The target is a bacterial purine nucleoside phosphorylase.

Target sequence: MWIDYSKKIDIKNLNIIFNTDNQLPSLGSNTIVSMGQTHSNNVNVIEGSSSKIYQSTDALFTSNKNIALEIKVADCMPIFLFDKKSSFFGVIHAGWRGLADGIIENSIELLKEKHFELDDAEVFIGPSISQKNFEVQSDVMSYFDSKFSIVKDEKIFLSLQKVAIDKFASYGIFNITNINECTHDNLNYHSYRRNKTDKRMKGWIYYNE

Starting minibinder sequence: QPRYDMTPETVRKLVRAFARGEISEEQLIEQVEILMSKPVEEPGMTIDEIVALGQEVVEEVKAEQQ

Here is the predicted structure of the unmutated complex.
Amino acid sequence: MWIDYSKKIDIKNLNIIFNTDNQLPSLGSNTIVSMGQTHSNNVNVIEGSSSKIYQSTDALFTSNKNIALEIKVADCMPIFLFDKKSSFFGVIHAGWRGLADGIIENSIELLKEKHFELDDAEVFIGPSISQKNFEVQSDVMSYFDSKFSIVKDEKIFLSLQKVAIDKFASYGIFNITNINECTHDNLNYHSYRRNKTDKRMKGWIYYNE
Amino acid sequence: QPRYDMTPETVRKLVRAFARGEISEEQLIEQVEILMSKPVEEPGMTIDEIVALGQEVVEEVKAEQQ
């Protein structure tokens, strides 16, 4: 199933799309670059397309509009970060471990180090596990403020999305679109929490020519 | 009076973004819900301090747009 979020971000020529069935998009001349995701806090900024896979990497950013960035998920957040002036774009694979280890902070600090302006930064949080389905124990909660959780029937439920939104807000990035589509509840989506599947959805961020 | 995990800098930035149309009302509400979900000790801002500063920022933006 194809899912096109491009209208949700309303940026000329910028696209965010997903496929749930491992189908590849037809991107014309764009080169797809992907990540060997390990739930790390490792971030790379890429300038060319010399490598198609960045191993041990959970976030990628570029200013090269000939590159399409790929992410795979099945409950962890696919976070897309870009700016209105089209000076950069990127993707962050963020589960609880990456969030706790500072993947968002590392992404923002690397963009600042590379002299990208973040005043016009926008965030899109794609399909991921919702709070009501993300029961956690005290070991995971030890990394997060209780304000990101709720207690229901003596169980603790963490919002990965609220954690991410708070982290971006601490950097003055408030333009965040959270689609609130749960991978666990939507049976067309893959969810590790639902059935321990090895299957993943794929997402891409890219500019049209 | 309860205090919330907001700084004057955060209030100014958030309210300016909204008043200038850079973020929607829905985005503003989502940010506020997170920031005001749990009272904190000092430092923090009371609701009266947040509202007063927010109103000041709205007037500043209106003056800039004349």
């Amino acid at each position: 199933m194809w899912i096109d979020y491009s209208k949700k971000i309303d940026i000329k020529n910028l696209n965010i799309i997903f496929n749930t069935d491992n189908q590849l998009p037809s991107l014309g001349s764009n080169t797809i670059v992907s990540m060997g995701q390990t739930h790390s806090n490792n971030v790379n900024v890429i300038e060319g397309s010399s490598s198609k896979i960045y191993q041990s990497t959970d976030a990628l950013f570029t200013s090269n509009k000939n590159i399409a960035l790929e992410i795979k998920v099945a409950d962890c957040m696919p976070i897309f970060l870009f700016d209105k002036k089209s000076s950069f774009f990127g993707v962050i694979h963020a589960g609880w471990r990456g969030l706790a280890d500072g993947i968002i902070e590392n992404s923002i600090e690397l963009l600042k180090e590379k002299h990208f302006e973040l005043d016009d930064a926008e965030v899109f949080i794609g399909p991921s596990i919702s709070q009501k389905n993300f029961e956690v124990q005290s070991d995971v909660m030890s990394y997060f403020d209780s304000k990101f959780s709720i207690v229901k029937d003596e169980k603790i439920f963490l919002s990965l999305q609220k954690v991410a939104i708070d982290k971006f807000a601490s950097y003055g990035i408030f333009n965040i679109t959270n689609i609130n589509e749960c991978t666990h509840d939507n049976l067309n989506y893959h969810s590790y929490r639902r059935n321990k599947t090895d299957k993943r959805m794929k997402g891409w961020i890219y500019y049209n020519e | 009076q309860p205090r919330y995990d907001m700084t004057p800098e955060t209030v100014r930035k958030l309210v300016r973004a909204f008043a200038r149309g850079e973020i929607s009302e829905e985005q503003l509400i989502e940010q506020v819900e997170i920031l005001m979900s749990k009272p904190v000790e000092e430092p923090g801002m009371t609701i009266d301090e947040i509202v007063a500063l927010g109103q000041e920022v709205v007037e500043e933006v209106k003056a800039e747009q004349q």

Every structure and every effect on binding described here is a computed estimate, and none has been measured.

## Step 1: Gln31Ile and Ile34Tyr

Two mutations fall in the binder's second helix: Gln31Ile replaces a polar side chain with a branched hydrocarbon, and Ile34Tyr introduces an aromatic ring. The starting design, which is the first incumbent, has no reliable docked position, so neither old residue has known partners. The pair leaves the binder's predicted hold on the target looser than the incumbent's. The variant is just as hard to place, so contacts cannot explain the loss, and both mutations are dropped.

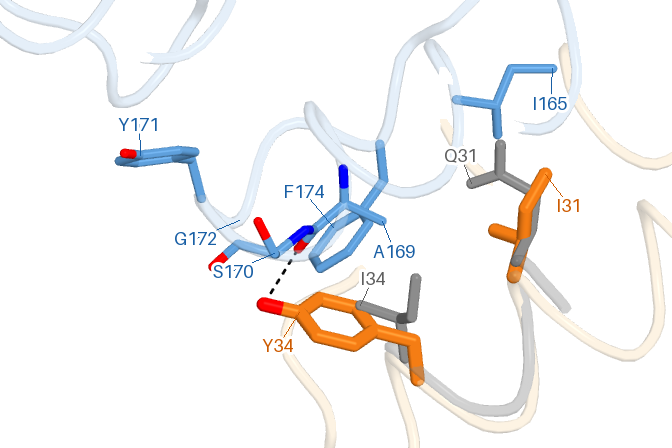
Gln31Ile and Ile34Tyr near target Ile165, Ala169 and Phe174, with the old binder laid onto the new pose, old side chains in gray, new ones in orange and target residues in blue. Each close-up shows one of several predicted models, with close polar atoms joined by dashes; the text goes by what most predictions agree on, which may be fewer bonds.

## Step 2: Lys13Glu and Leu35Tyr

Lys13Glu reverses a charge in the binder's first helix, and Leu35Tyr puts a larger, partly polar side chain in the second. Neither old residue has contacts that can be trusted. The prediction classes this double mutant as affinity-reducing. Its placement remains uncertain, and the effects of charge and bulk cannot be separated. The starting design stays.

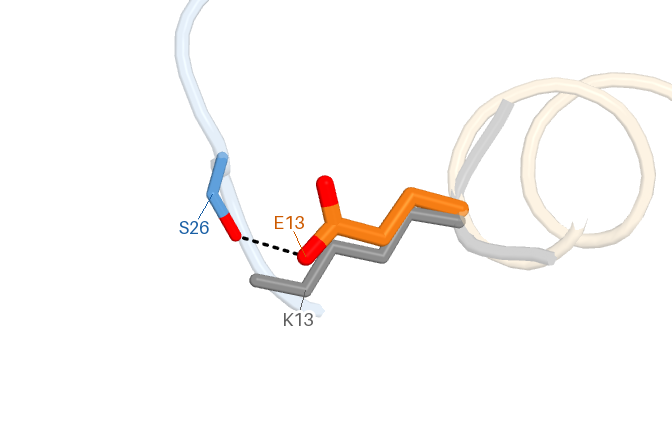
Lys13Glu near target Ser26, with the old binder laid onto the new pose.

## Step 3: Leu14Phe and Ile34Thr

Leu14Phe adds an aromatic ring to the binder's first helix, while Ile34Thr makes a position in the second smaller and more polar. What the old residues touch is again unknown. Set against the incumbent, the variant's predicted affinity comes out behind. No dependable binding mode emerges to show why, and neither mutation is kept.

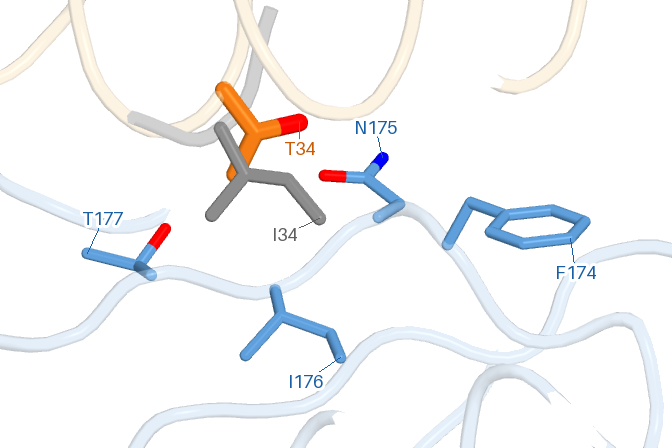
Ile34Thr near target Phe174, Asn175, Ile176 and Thr177, with the old binder laid onto the new pose.

## Step 4: Asp5Asn

Asp5Asn removes a negative charge, with little change of shape, from a loop near the binder's N-terminus, where Asp5 has no established partner. The mutation loosens the modelled hold on the target. With the docking still unresolved, there is no structural explanation, and Asp5 remains.

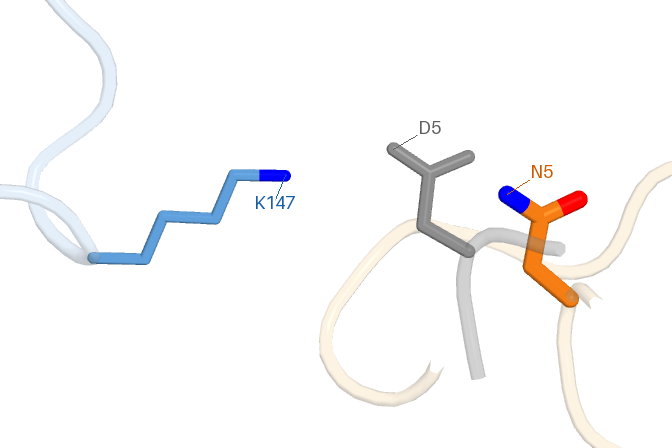
Asp5Asn shown with target Lys147.

## Step 5: Gln31Val

Gln31Val, alone, puts a small hydrophobic side chain in the binder's second helix in place of a glutamine with no assignable contacts. This mutant is predicted to be strongly affinity-enhancing.

The binder now settles into a credible pose, with Val31 against Phe174, an aromatic residue in a target loop. A compact nonpolar group probably suits that ring better than a long amide, which would have to give up water to be buried there. The similar isoleucine in step 1 brought no such gain, but it came with Ile34Tyr, so it was never judged alone. The Val31 design becomes the incumbent.

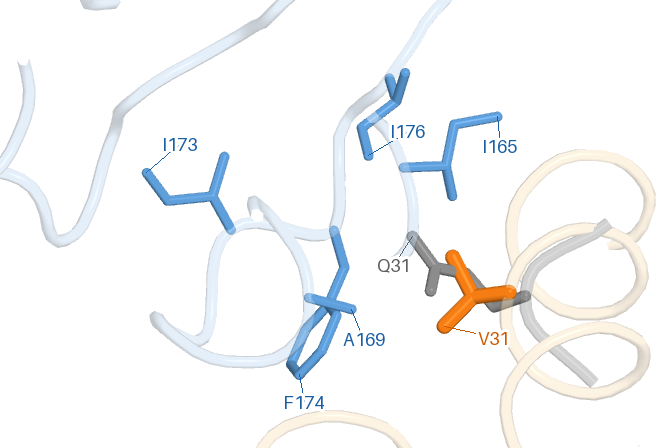
Gln31Val among target Ile165, Ala169, Ile173, Phe174 and Ile176.

## Step 6: Ile23Val and Glu30Pro

Ile23Val shortens a binder loop residue that rests on target Phe174 and Asn175. Glu30Pro replaces a second-helix residue that lies against target Ile165 and hydrogen-bonds to Asn178. The variant's computed affinity falls behind the incumbent's.

Val23 keeps the same partners, but Pro30 only grazes Ile165 and loses the bond to Asn178. Binder Gln27 also trades its hydrogen bond to the backbone of target Ile176 for one to Thr177. Proline is the likelier culprit, since it removes a polar contact and tends to distort a helix, though the pairing prevents a firm assignment. Both mutations are discarded.

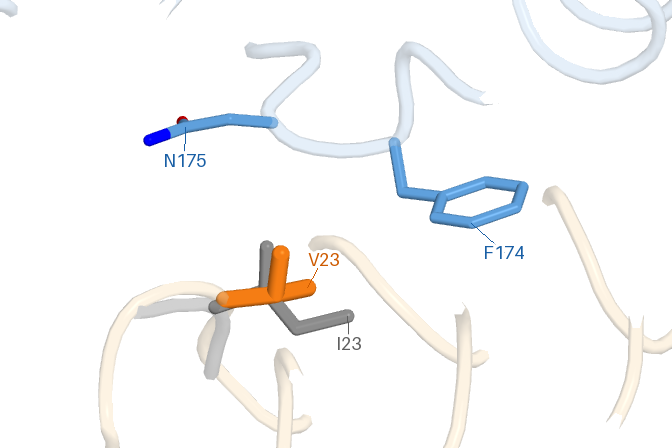
Ile23Val beside target Phe174 and Asn175.

## Step 7: Leu14Met and Ile34Pro

Leu14Met makes a first-helix contact with target Phe174 more flexible. Ile34Pro replaces the binder residue that sits against Lys162, Ile165 and Asp166 on a target helix. Together they leave the predicted hold far looser than the incumbent's.

The binder can no longer be placed with confidence. Leucine to methionine is a mild exchange, whereas proline lacks the backbone NH that a helix needs, so disruption of the second helix is the more plausible cause. The incumbent stands.

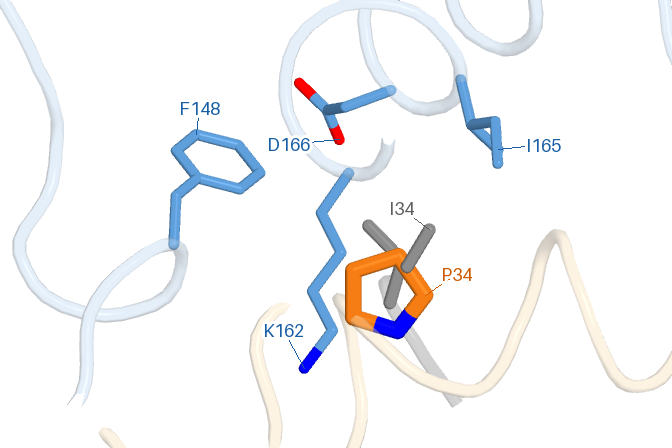
Ile34Pro near target Phe148, Lys162, Ile165 and Asp166.

## Step 8: Lys13Val and Ile23Tyr

Lys13Val and Ile23Tyr alter two binder residues that touch target Phe174, with Ile23 also reaching Asn175. The prediction marks the mutant as strongly affinity-reducing.

Here too the defined pose disappears. Valine may be too short to replace the hydrocarbon stem of lysine against the ring, and tyrosine may be too large for the space that isoleucine fills. Either or both could be responsible, and neither goes forward.

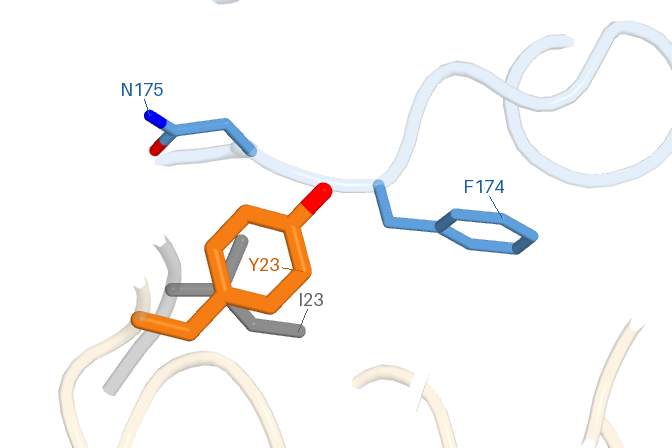
Ile23Tyr beside target Phe174 and Asn175.

## Step 9: Thr10Leu and Ser37Ala

Thr10Leu lengthens a residue in the binder's first helix that only brushes target Phe174. Ser37Ala removes the hydroxyl from a binder loop residue in similarly faint contact with target Lys147. In predicted affinity, the variant comes out ahead of the incumbent.

Both contacts firm up, with Leu10 against Phe174 and Ala37 against Lys147. Leucine probably supplies the reach and nonpolar surface to cover more of the ring, and alanine may sit more easily along the lysine's hydrocarbon chain. The credit cannot be divided, and both mutations enter the new incumbent.

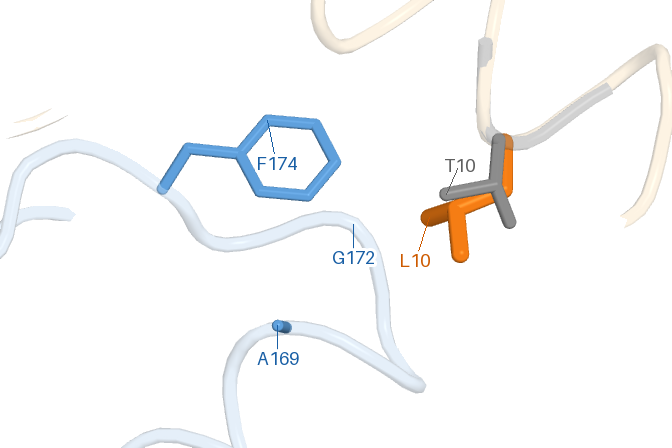
Thr10Leu near target Ala169, Gly172 and Phe174.

## Step 10: Ile23Leu and Lys38Asn

Ile23Leu shifts the branch point of the binder residue lying on target Phe174 and Asn175. Lys38Asn neutralizes a binder loop residue that forms a salt bridge with target Asp145 and leans on Lys147. The binder's computed hold becomes looser than the incumbent's.

Leu23 keeps its partners. Asn38 still touches Lys147, but offers Asp145 a neutral hydrogen bond in place of the salt bridge. Binder Val31 and Leu35 gain packing on target Phe174 and Ala169, respectively, without rescuing the variant. The lost charge pairing is a reasonable explanation, although a poorer fit of Leu23 is also possible. Ile23 and Lys38 stay.

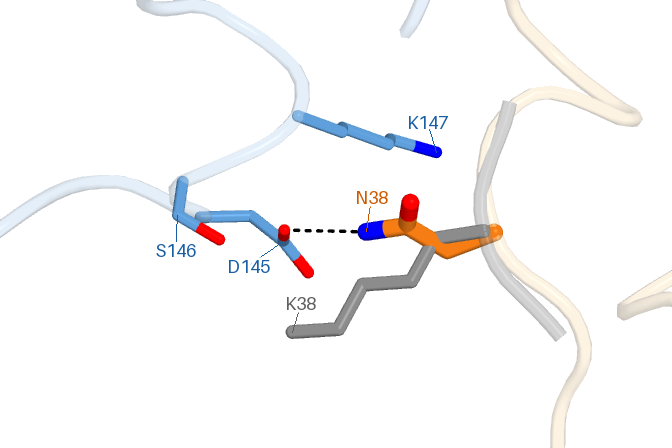
Lys38Asn beside target Asp145, Ser146 and Lys147.

## Step 11: Val31Asn

Val31Asn puts an amide back at this second-helix position, where the incumbent's valine now makes only light contact with target Ile165, Ala169 and Phe174. The mutant's predicted class is affinity-reducing.

Asn31 packs against Phe174 and hydrogen-bonds to its backbone, and binder Leu35 gains contact with target Ala169. However, binder Glu30 loses its hydrogen bond to target Asn178. The new bond probably fails to repay that loss and the cost of burying a polar group among nonpolar neighbours. Valine has now outdone both glutamine and asparagine here, and it is retained.

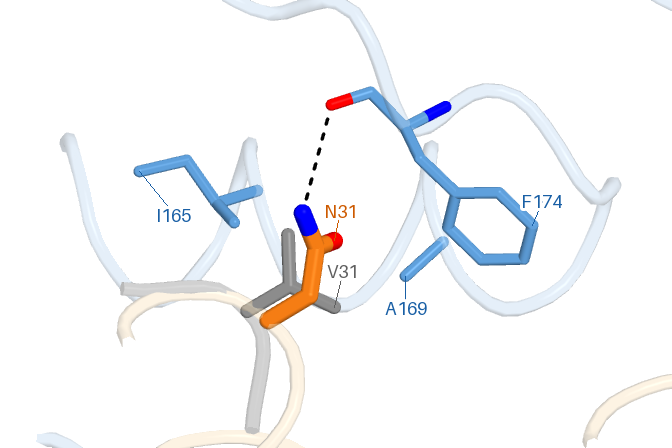
Val31Asn among target Ile165, Ala169 and Phe174.

## Step 12: Glu30Tyr

Glu30Tyr places a bulky, neutral ring where the binder's glutamate touches target Ile165 and hydrogen-bonds to Asn178. The modelled affinity of this variant trails the incumbent's by a wide margin.

The contacts do not explain the drop: Tyr30 keeps both interactions, and binder Leu35 again picks up target Ala169. Glutamate's charge or slimmer shape may matter in a way that a hydrogen bond alone cannot replace. Glu30 is kept.

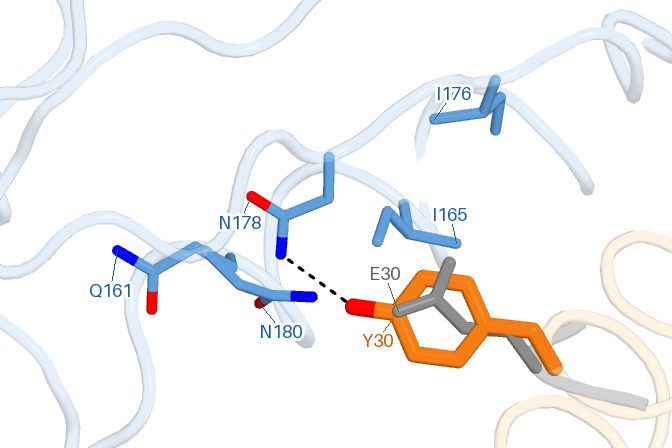
Glu30Tyr near target Ile165, Ile176 and Asn178.

## Step 13: Leu10Trp and Ile34Tyr

Leu10Trp enlarges a binder residue that covers target Phe174, and Ile34Tyr enlarges the one facing target Lys162, Ile165 and Asp166. The predicted hold is left much looser than the incumbent's.

The variant has no trustworthy pose. Large, rigid rings at these positions may prevent the helices from seating against the target. Tyr34 also featured in the loss at step 1, but it is paired both times and cannot be blamed alone. Both mutations are rejected.

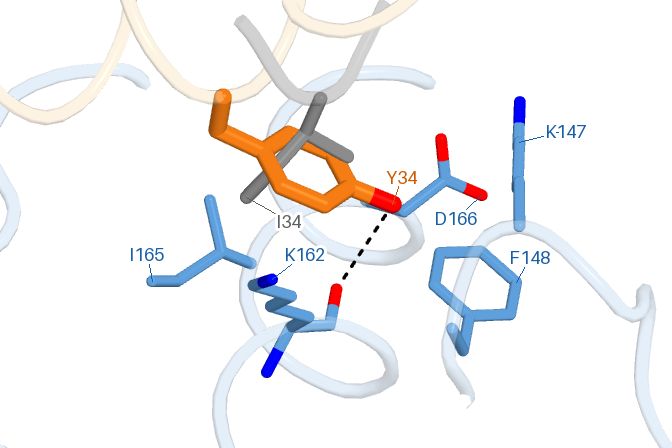
Ile34Tyr near target Lys147, Phe148, Lys162, Ile165 and Asp166.

## Step 14: Leu14Met and Ile34Val

Leu14Met returns at the binder's first-helix contact with target Phe174, now with Ile34Val, which trims one carbon from the residue against target Lys162, Ile165 and Asp166. The prediction classes the pair as affinity-enhancing.

Both new residues keep their predecessors' partners, while binder Glu30 adds packing on target Asn178 and binder Leu35 on Ala169. A smaller Val34 may let the helix settle closer, and a flexible Met14 may adapt better to the ring, but neither effect is isolated. The Leu35 contact also appears in losing variants, so it is not sufficient by itself. Met14 is evidently tolerated, which strengthens the case against proline in step 7. Both mutations join the incumbent.

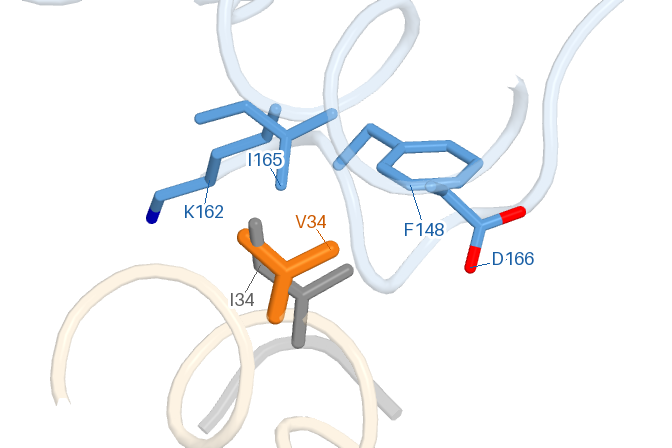
Ile34Val near target Phe148, Lys162, Ile165 and Asp166.

## Step 15: Met14Leu and Glu30Met

Met14Leu restores the binder's original residue against target Phe174. Glu30Met removes the carboxylate from the residue that lies on target Ile165 and Asn178 and hydrogen-bonds to the latter. Set against the incumbent, the computed affinity comes out far behind.

The binder adopts a different pose. Leu14 still meets Phe174, but Met30 now contacts target Phe148 and Lys162, with no bond to Asn178. Since earlier incumbents held their pose with Leu14, losing Glu30 is the likelier cause, consistent with the setbacks for proline and tyrosine there. Neither mutation is adopted.

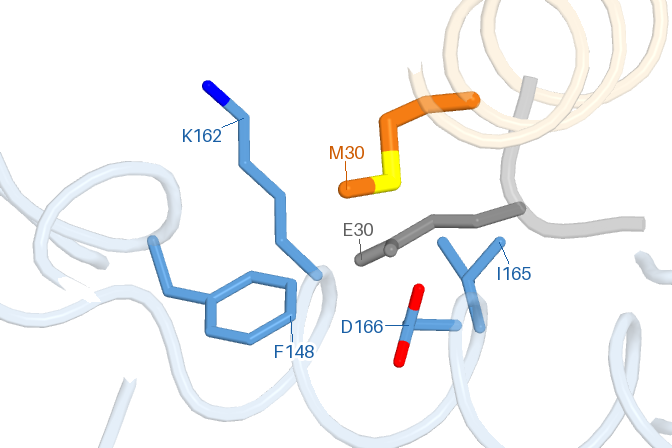
Glu30Met near target Phe148, Lys162, Ile165 and Asp166, with the old binder laid onto the new pose.

## The resulting design

The best design is the incumbent from step 14, carrying Thr10Leu, Leu14Met, Gln31Val, Ile34Val and Ser37Ala. It is predicted to bind far better than the starting design, through a confidently modelled interface.

Final sequence: QPRYDMTPELVRKMVRAFARGEISEEQLIEVVEVLMAKPVEEPGMTIDEIVALGQEVVEEVKAEQQ

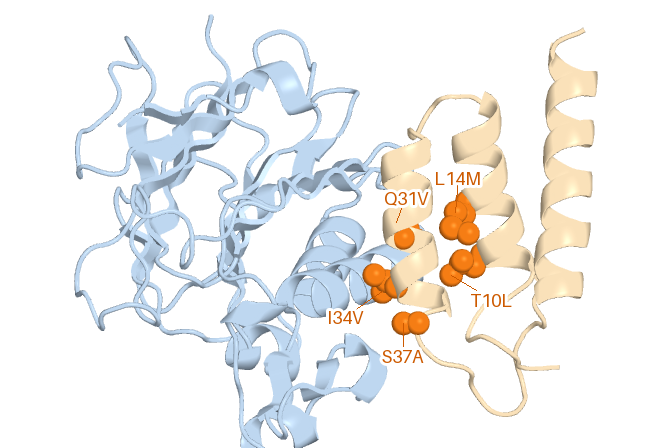
The whole final complex, with the target in pale blue, the binder in pale orange and the side chains that differ from the start as orange spheres.

## What this target wants

The predictions favor nonpolar cover around target Phe174, supplied by binder Leu10, Met14, Ile23 and probably the stem of Lys13, which also touches target Gly172. Nearby, position 31 does best with a small hydrophobic residue. Valine there first establishes the pose, although it is not among the main contacts of the final model. Along the target helix, the predictions favor aliphatic side chains, with binder Val34 against Lys162, Ile165 and Asp166, and binder Leu35 against Ala169.

Polar contacts flank this core. Binder Glu22 uses its backbone to hydrogen-bond to target Asn175, and binder Gln27 bonds to Asn175, Thr177 and the backbone of Ile176, though neither is tested by mutation. Position 30 is best left as glutamate, facing target Ile165 and Asn178. Position 38 appears to want a positive charge, with lysine pairing with target Asp145, hydrogen-bonding to Ser146 and resting on Lys147.

The predictions argue against amides at binder position 31, replacement of Glu30, proline in the second helix, and large aromatics at positions 10, 23 and 34. The last two warnings rest on paired mutations and are less certain. Added or preserved contacts alone do not ensure a better predicted affinity, as Asn31 and Tyr30 show.